The target, a MarR-type helix-turn-helix protein from Lactobacillaceae: MNTGYLLMNISKQMKYQLNQALLQQGLTVQQWAVIQQLAQQIPLTAVTLSARLDMDKPTLSGIIRRLLDKQLIEKTSNPDDKRSQLLSLTDAGMTAAAAGKQTSDDLLDHVLGDLSPAEQTTLNHLLTKINASKETL

The starting binder, a nanobody: EVQLVESGGGLVQPGGSLTLSCAASGFISDFNLMAWYRQAPGKKRELVAYITSGGVTGYMKSVKGRFTISRDNAKNSVYLQMNSLRAEDTAVYYCAAARYGSGSAYWGQGTLVTVSS

Here is the predicted structure of the unmutated complex.
């Protein structure tokens, strides 16, 4: 079994498990991705989110609408461009972001749990080296 | 309108235990998430544990295996059982609840936990 197959299989399993865990919190992985971006740099435009998530505008528009319906995000006027709106987390959105981050961290700990701390450090270093040689993965 | 009231904080020796309680004025089954946060002096508030309406729980790394979050829908209460307490657990602990359809998070006033010899 080669490294490429292992990486793809592990990544596939992690994405599946993350989606299942987030669904128990009432979120899809796509909704979580938007919430995570807004938790880091608030507020953001839909154009900025589309670029950062590499997501087409119709798909992102649908996700934003569902997050607005859940009132996990809100829109405000953009003082720099009155034709665009800024998106930010509501108070409920911030709580969902914190819970989702904890879910993601717990999943990673479970996946890496058979590795010693030294092995985890080595793995992270190797993956960082691989990722630095490729601009998109 | 929902009010959350925490209780059970106090002074405890390292290695000791405390149970925090959070009583809600409304039905806790109506919240997507209920959670315990803590804030130590000079630090940002951090999520300690959460419980979903379906009973799924999660914990921050440093408390996993020592703390247990639970809920009692009949008493409209959420609990945090804290075992094997350490000095680093010293903080004001806040109960929080989120209902996705309202956009609001509700917060209690906090209860102080001090872990000291």
């Amino acid at each position: 079994m080669n490294t490429g197959y292992l990486l793809m299989n592990i990544s596939k399993q992690m994405k599946y498990q993350l989606n299942q865990a987030l669904l128990q919190q009432g979120l899809t992985v796509q909704q979580w991705a938007v919430i995570q971006q807004l938790a880091q740099q608030i507020p953001l435009t839909a154009v900025t989110l589309s670029a950062r998530l590499d997501m087409d505008k119709p798909t992102l528009s649908g996700i934003i609408r569902r997050l607005l319906d859940k009132q996990l995000i809100e829109k405000t006027s953009n003082p720099d461009d009155k034709r665009s709106q800024l998106l930010s987390l509501t108070d409920a959105g911030m709580t969902a972001a914190a819970a989702g981050k904890q879910t993601s961290d717990d999943l990673l700990d479970h996946v890496l749990g058979d590795l010693s701390p030294a092995e985890q450090t080595t793995l992270n270093h190797l993956l960082t080296k691989i990722n630095a040689s490729k601009e998109t993965l | 309108e929902v009010q959350l009231v925490e209780s059970g904080g106090g002074l405890v020796q390292p290695g000791g235990s405390l149970t925090l309680s959070c009583a809600a004025s409304g039905f806790i089954s109506d919240f997507n998430l209920m959670a315990w946060y803590r804030q130590a002096p000079g630090k940002k508030r951090e999520l300690v544990a959460y419980i979903t309406s379906g009973g799924v729980t999660g914990y921050m790394k440093s408390v996993k295996g020592r703390f247990t979050i639970s809920r009692d829908n009949a008493k409209n209460s959420v609990y945090l059982q804290m075992n094997s307490l350490r000095a680093e657990d010293t903080a004001v602990y806040y109960c929080a609840a989120a209902r996705y359809g309202s956009g609001s998070a509700y917060w209690g006033q906090g209860t102080l936990v001090t872990v000291s010899s």

The site is mostly helical, spanning the target's D91 to D109 and patches around its Q25 and K70. All three binder CDRs and some framework residues touch it. Numbering is sequential along each chain, not by an antibody scheme. All structures and binding outcomes here are computed, not measured. Each variant is made from the best design so far, called the reference, and compared with it.

Q: Weaker or stronger: the binder with Y100F/G101K?

A: Weaker, by prediction. In CDR3, Y100 hydrogen-bonds to the backbone of target Q25 and rests against target G26, K70, L72 and A96, while G101 grazes target K70 and Q71. Phenylalanine lacks the bonding hydroxyl and lysine adds bulk, but the variant cannot be placed reliably, and neither change is isolated.

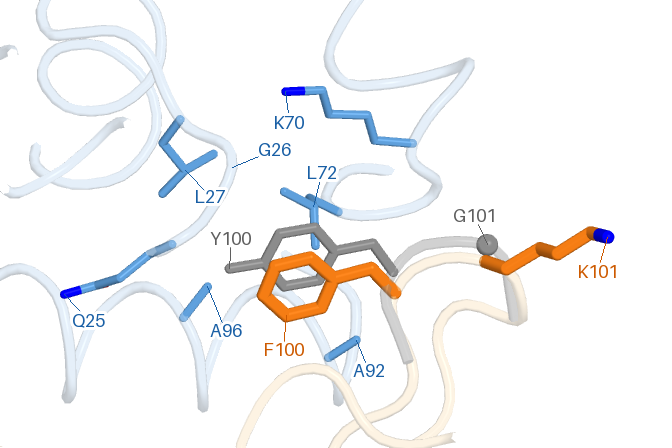
Y100F/G101K near target Q25, K70 and L72, with old side chains gray, new ones orange and target residues blue. The close-ups each come from a single predicted structure, whose polar contacts are dashed; the text counts only contacts that most of the models share.

Q: Is the G101D/G103K version a better binder than the reference?

A: No, it is predicted to be far poorer. Binder G103 shares a backbone hydrogen bond with target A92, and the variant has no dependable binding position. Side chains in place of these glycines may crowd or reshape CDR3.

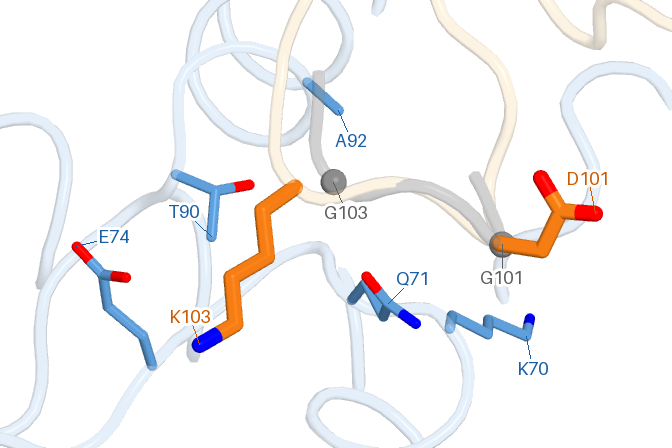
G101D/G103K beside target K70, Q71 and A92.

Q: Suppose V56S/S104K were present. Would binding suffer?

A: No, it is predicted to improve, and this becomes the reference. In CDR2, serine keeps valine's contact with target Q24 and adds a hydrogen bond to it. In CDR3, residue 104 only brushes target D91 and A92 either way. The new bond is a plausible cause, though the changes come together.

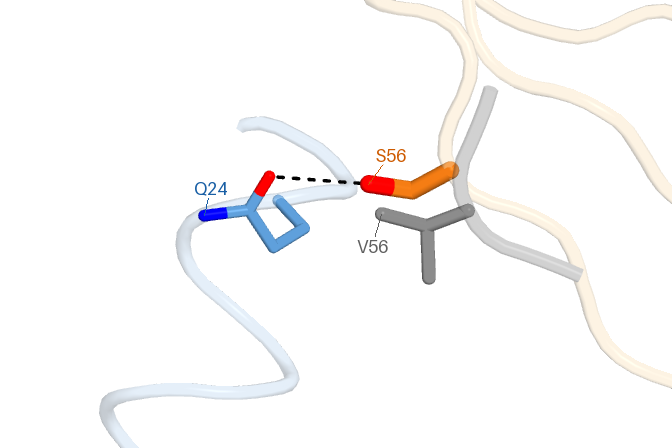
V56S beside target Q24.

Q: Weaker or stronger with S102R?

A: Predicted weaker. Serine hardly reaches target Q71, whereas arginine's backbone hydrogen-bonds to it. Binder G103 also gains a bond to target T90, and binder Y100 a contact with target G26. These gains leave the decline unexplained.

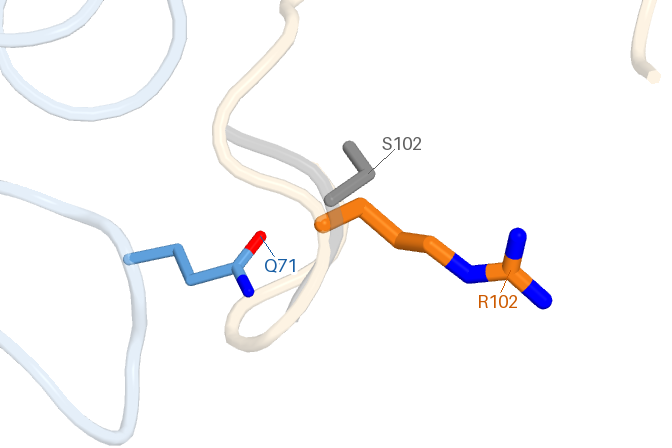
S102R beside target Q71.

Q: Does Y59W make a better binder than the reference?

A: No, a poorer one in the prediction. This CDR2 residue keeps its backbone hydrogen bond to target Q102, and binder Y100 gains contact with target G26. A larger ring adds nothing to a backbone bond, but its cost is not evident from the contacts.

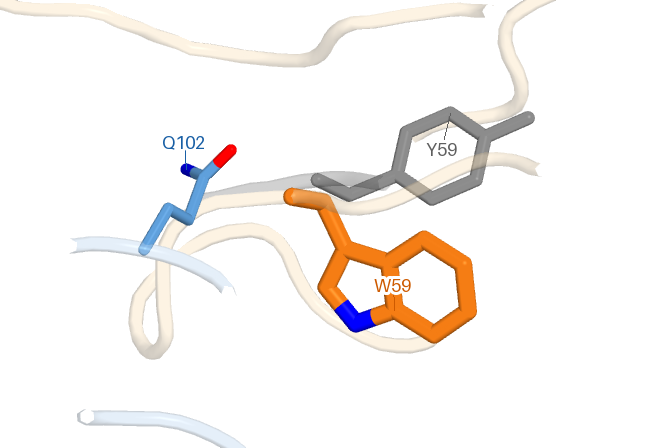
Y59W beside target Q102.

Q: Suppose the binder carried A105Y. Would it be poorer?

A: Yes, far poorer, as computed. This CDR3 alanine sits against target D91, and with tyrosine no convincing complex emerges. A space that suits a methyl group probably cannot take an aromatic ring.

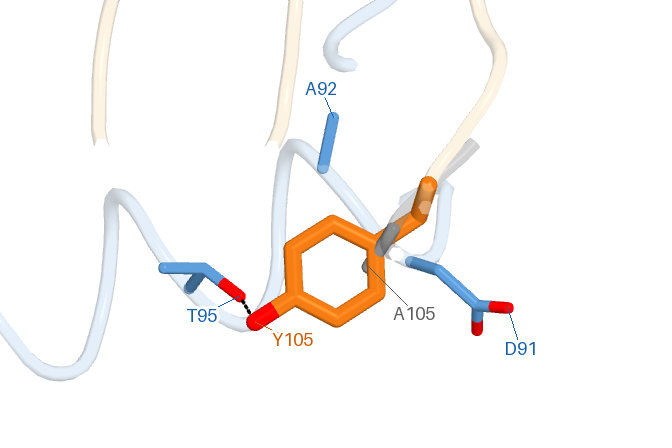
A105Y near target D91, A92 and T95.

Q: Does S56L weaken or strengthen binding?

A: It weakens predicted binding. Leucine still touches target Q24 but loses serine's hydrogen bond. Together with the earlier valine, this suggests that the glutamine prefers a small polar partner to a hydrophobic one. An added contact between binder Y100 and target G26 does not compensate.

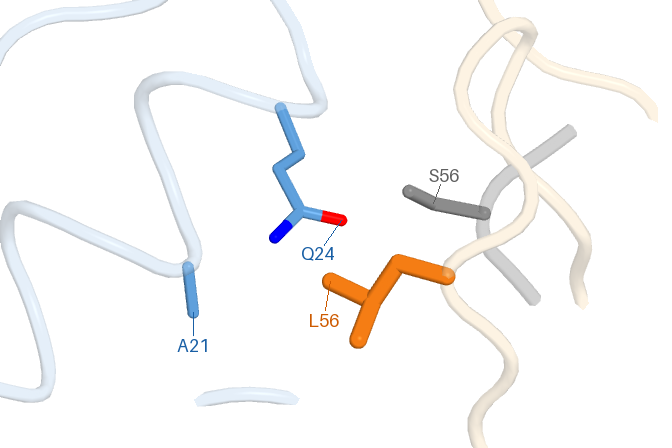
S56L near target A21 and Q24.

Q: Is the G101R/S102V version better than the reference?

A: No, it is expected to bind less well. In the current reference, the backbone of G101 hydrogen-bonds to target K70 and Q71. Arginine keeps those bonds and adds another to the backbone of target D69, while residue 102 still only skims target Q71. The contacts do not account for the loss.

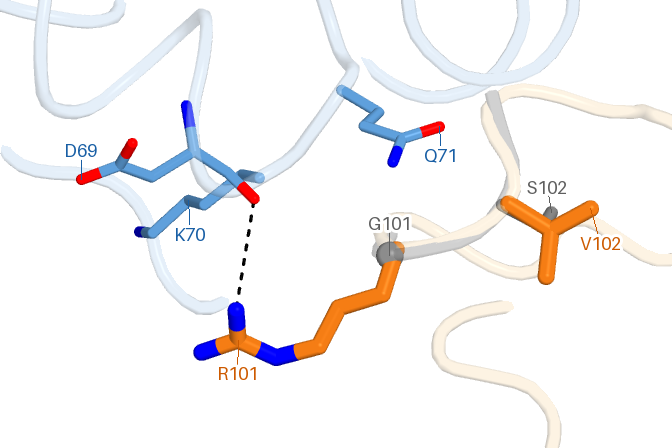
G101R/S102V beside target D69, K70 and Q71.

Q: Suppose G101Q were present. Would the binder be poorer?

A: Yes, by prediction. Glutamine retains the backbone bond to target Q71 but loses the one to target K70, and binder L33 loses contact with target A96. Glycine may allow a loop shape that other residues adopt less easily.

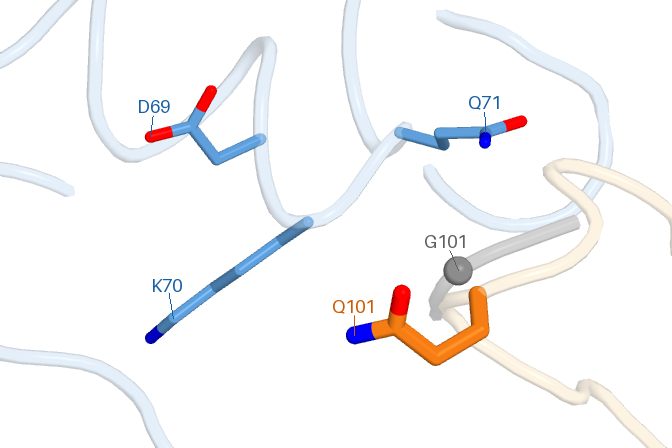
G101Q beside target D69, K70 and Q71.

Q: Weaker or stronger: the binder with G101H/G103T?

A: Much weaker, as modelled. The reference uses the backbones of these glycines to bond with target K70, Q71, D91 and A92, and the variant cannot be docked with confidence. Such a close approach may leave little room for side chains, though each change's share is unknown.

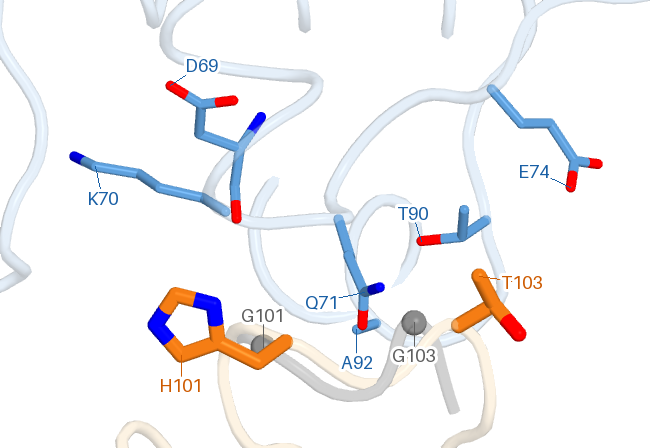
G101H/G103T near target K70, Q71 and A92.

Q: Would Y100T improve on the reference?

A: No, predicted binding is far poorer. Tyrosine lies against target K70, L72 and A96 while reaching the backbone of target Q25. The variant's placement is uncertain, and threonine is probably too short to do both jobs.

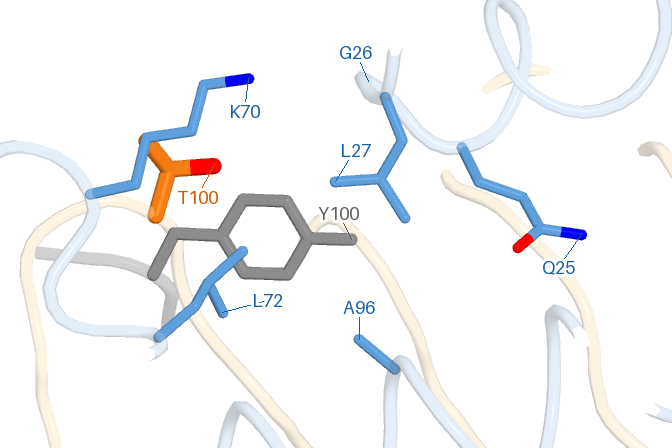
Y100T among target Q25, K70, L72 and A96.

Q: Suppose L33Q were introduced. Would binding decline?

A: Yes, steeply, in the prediction. In CDR1, leucine covers target T95, A96 and A99, and with glutamine no reliable arrangement is found. A polar amide is likely a poor match for this patch of methyl groups.

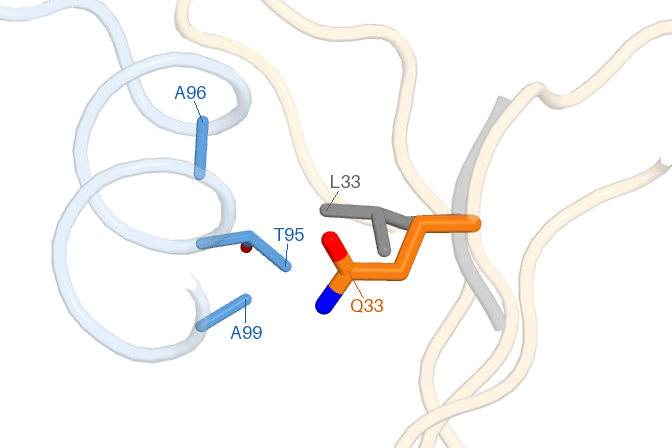
L33Q, laid onto the earlier design's pose, near target T95, A96 and A99.

Q: Weaker or stronger: Y100F/G101K, now on the reference carrying V56S/S104K?

A: Predicted far weaker. F100 keeps contact with target L72 and A96, but loses the hydrogen bond to target Q25 and the contact with target K70. K101 keeps its backbone bond to target Q71 but not to target K70. Losses at either position could contribute.

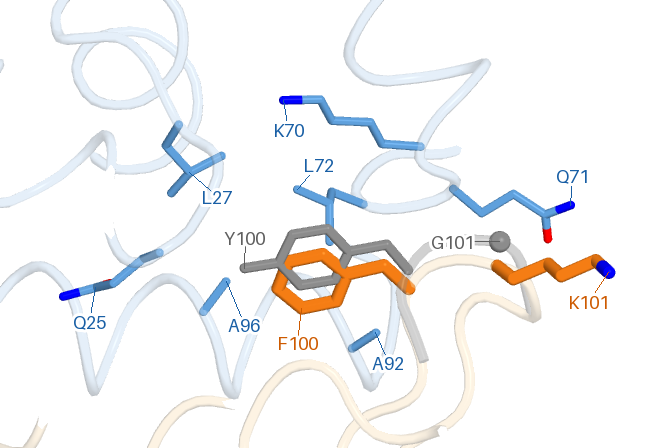
Y100F/G101K near target Q25, K70, Q71 and L72.

Q: Is the G58Q version a better binder than the reference?

A: Yes, it is predicted to be better and becomes the reference. This CDR2 glycine scarcely meets target Q102, whereas glutamine lies against target Q102, T103 and D106. Filling space along this polar stretch of helix apparently outweighs binder Y50's lost hydrogen bond and packing with target Q25.

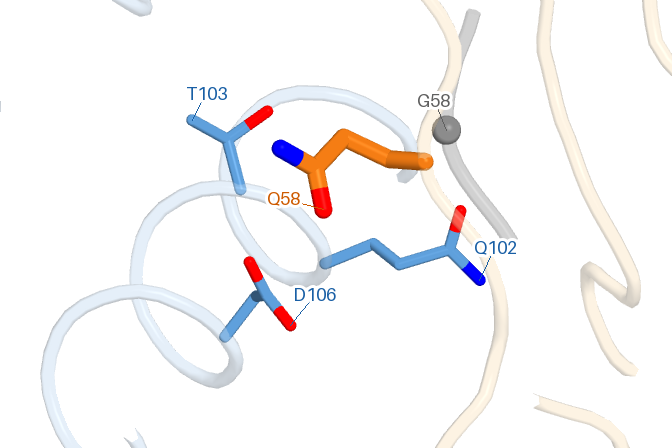
G58Q beside target Q102, T103 and D106.

Q: Suppose G101L were present. Would the binder be poorer?

A: Yes, far poorer, as computed. Glycine's backbone bonds to target K70 and Q71, while the leucine variant has no trustworthy fit. Since polar glutamine also does worse, the likely problem is having a side chain here at all.

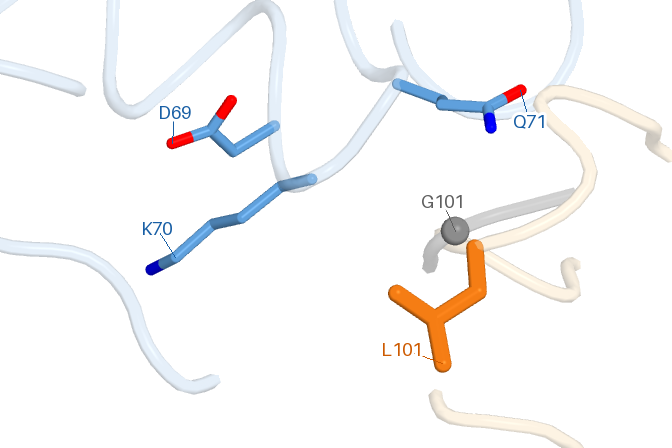
G101L beside target D69, K70 and Q71.

Q: Weaker or stronger with L33V/R99Q?

A: Weaker, by prediction. Leucine's packing on target T95, A96 and A99 gives way to valine's glancing contact with target Q25, T95 and A99. Binder residue 99 stays at the fringe of target A92, and binder G103 gains a bond to target Q71. Valine's shorter reach is a likely cause, but is not tested alone.

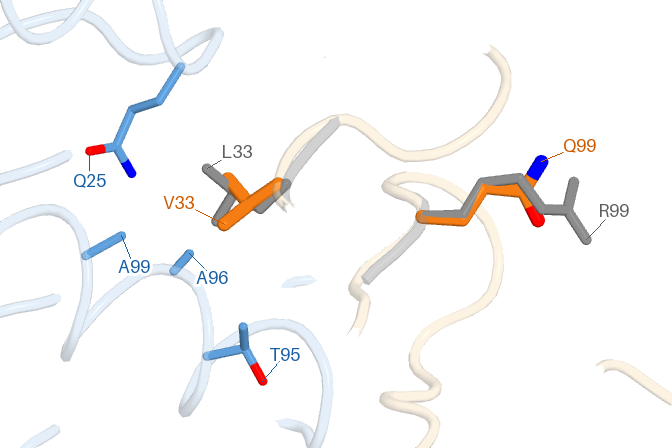
L33V/R99Q near target Q25, T95, A96 and A99.

Q: Does S102A/K104T make a better binder than the reference?

A: No, a far poorer one is predicted. S102 only grazes target Q71, as K104 does target D91 and A92, yet the variant cannot be positioned reliably. Such light contacts do not explain so large a drop.

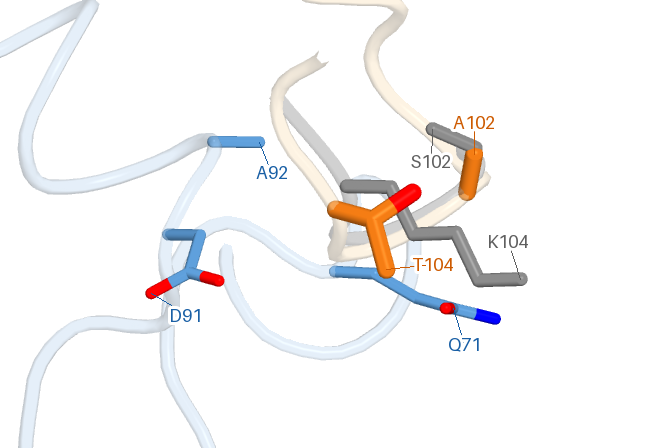
S102A/K104T near target Q71, D91 and A92.

Q: Suppose Y50F were present. Would binding suffer?

A: No, it is predicted to improve, and the change is kept. This CDR2 ring still rests on target A99 and Q102 but gives up its hydrogen bond to target T103. The hydroxyl may cost more to strip of water than that bond repays.

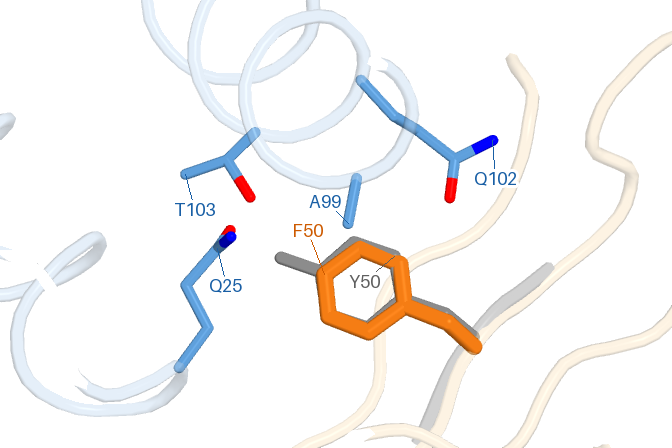
Y50F near target A99, Q102 and T103.

The best design carries Y50F/V56S/G58Q/S104K and is predicted to bind far better than the start, with a confidently modelled interface: EVQLVESGGGLVQPGGSLTLSCAASGFISDFNLMAWYRQAPGKKRELVAFITSGGSTQYMKSVKGRFTISRDNAKNSVYLQMNSLRAEDTAVYYCAAARYGSGKAYWGQGTLVTVSS

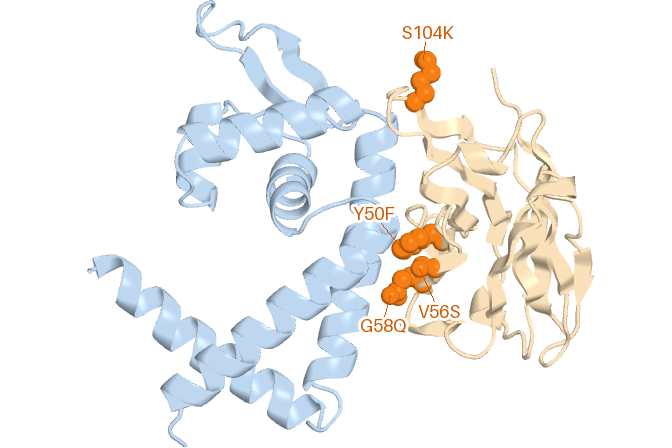
The whole final complex, with the target pale blue, the binder pale orange and side chains that differ from the start as orange spheres.

For this target, the predictions favor hydrophobic side chains along the central helix: binder L33 on target T95 and A99, and binder F50 on target A99 and Q102. Nearby they favor polar partners, with binder S56 bonding to target Q24 and binder Q58 reaching target Q102 and D106. In the framework, L47 meets target A98 and Q102, while K61 and K64 form salt bridges with target D109 and D106 respectively, though no variant tests these positions.

In CDR3, they favor tyrosine at 100, whose ring packs while its hydroxyl reaches the backbone of target Q25. Small residues suit the close approach that follows: G101 against target K70 and Q71, G103 (only ever changed along with G101) against target D91 and A92, and A105 against target D91.

In the binder, the predictions argue against replacing those glycines, shortening Y100, making residue 33 polar, or placing bulkier residues at 56, 59, 102 or 105. Extra hydrogen bonds alone do not ensure stronger predicted binding.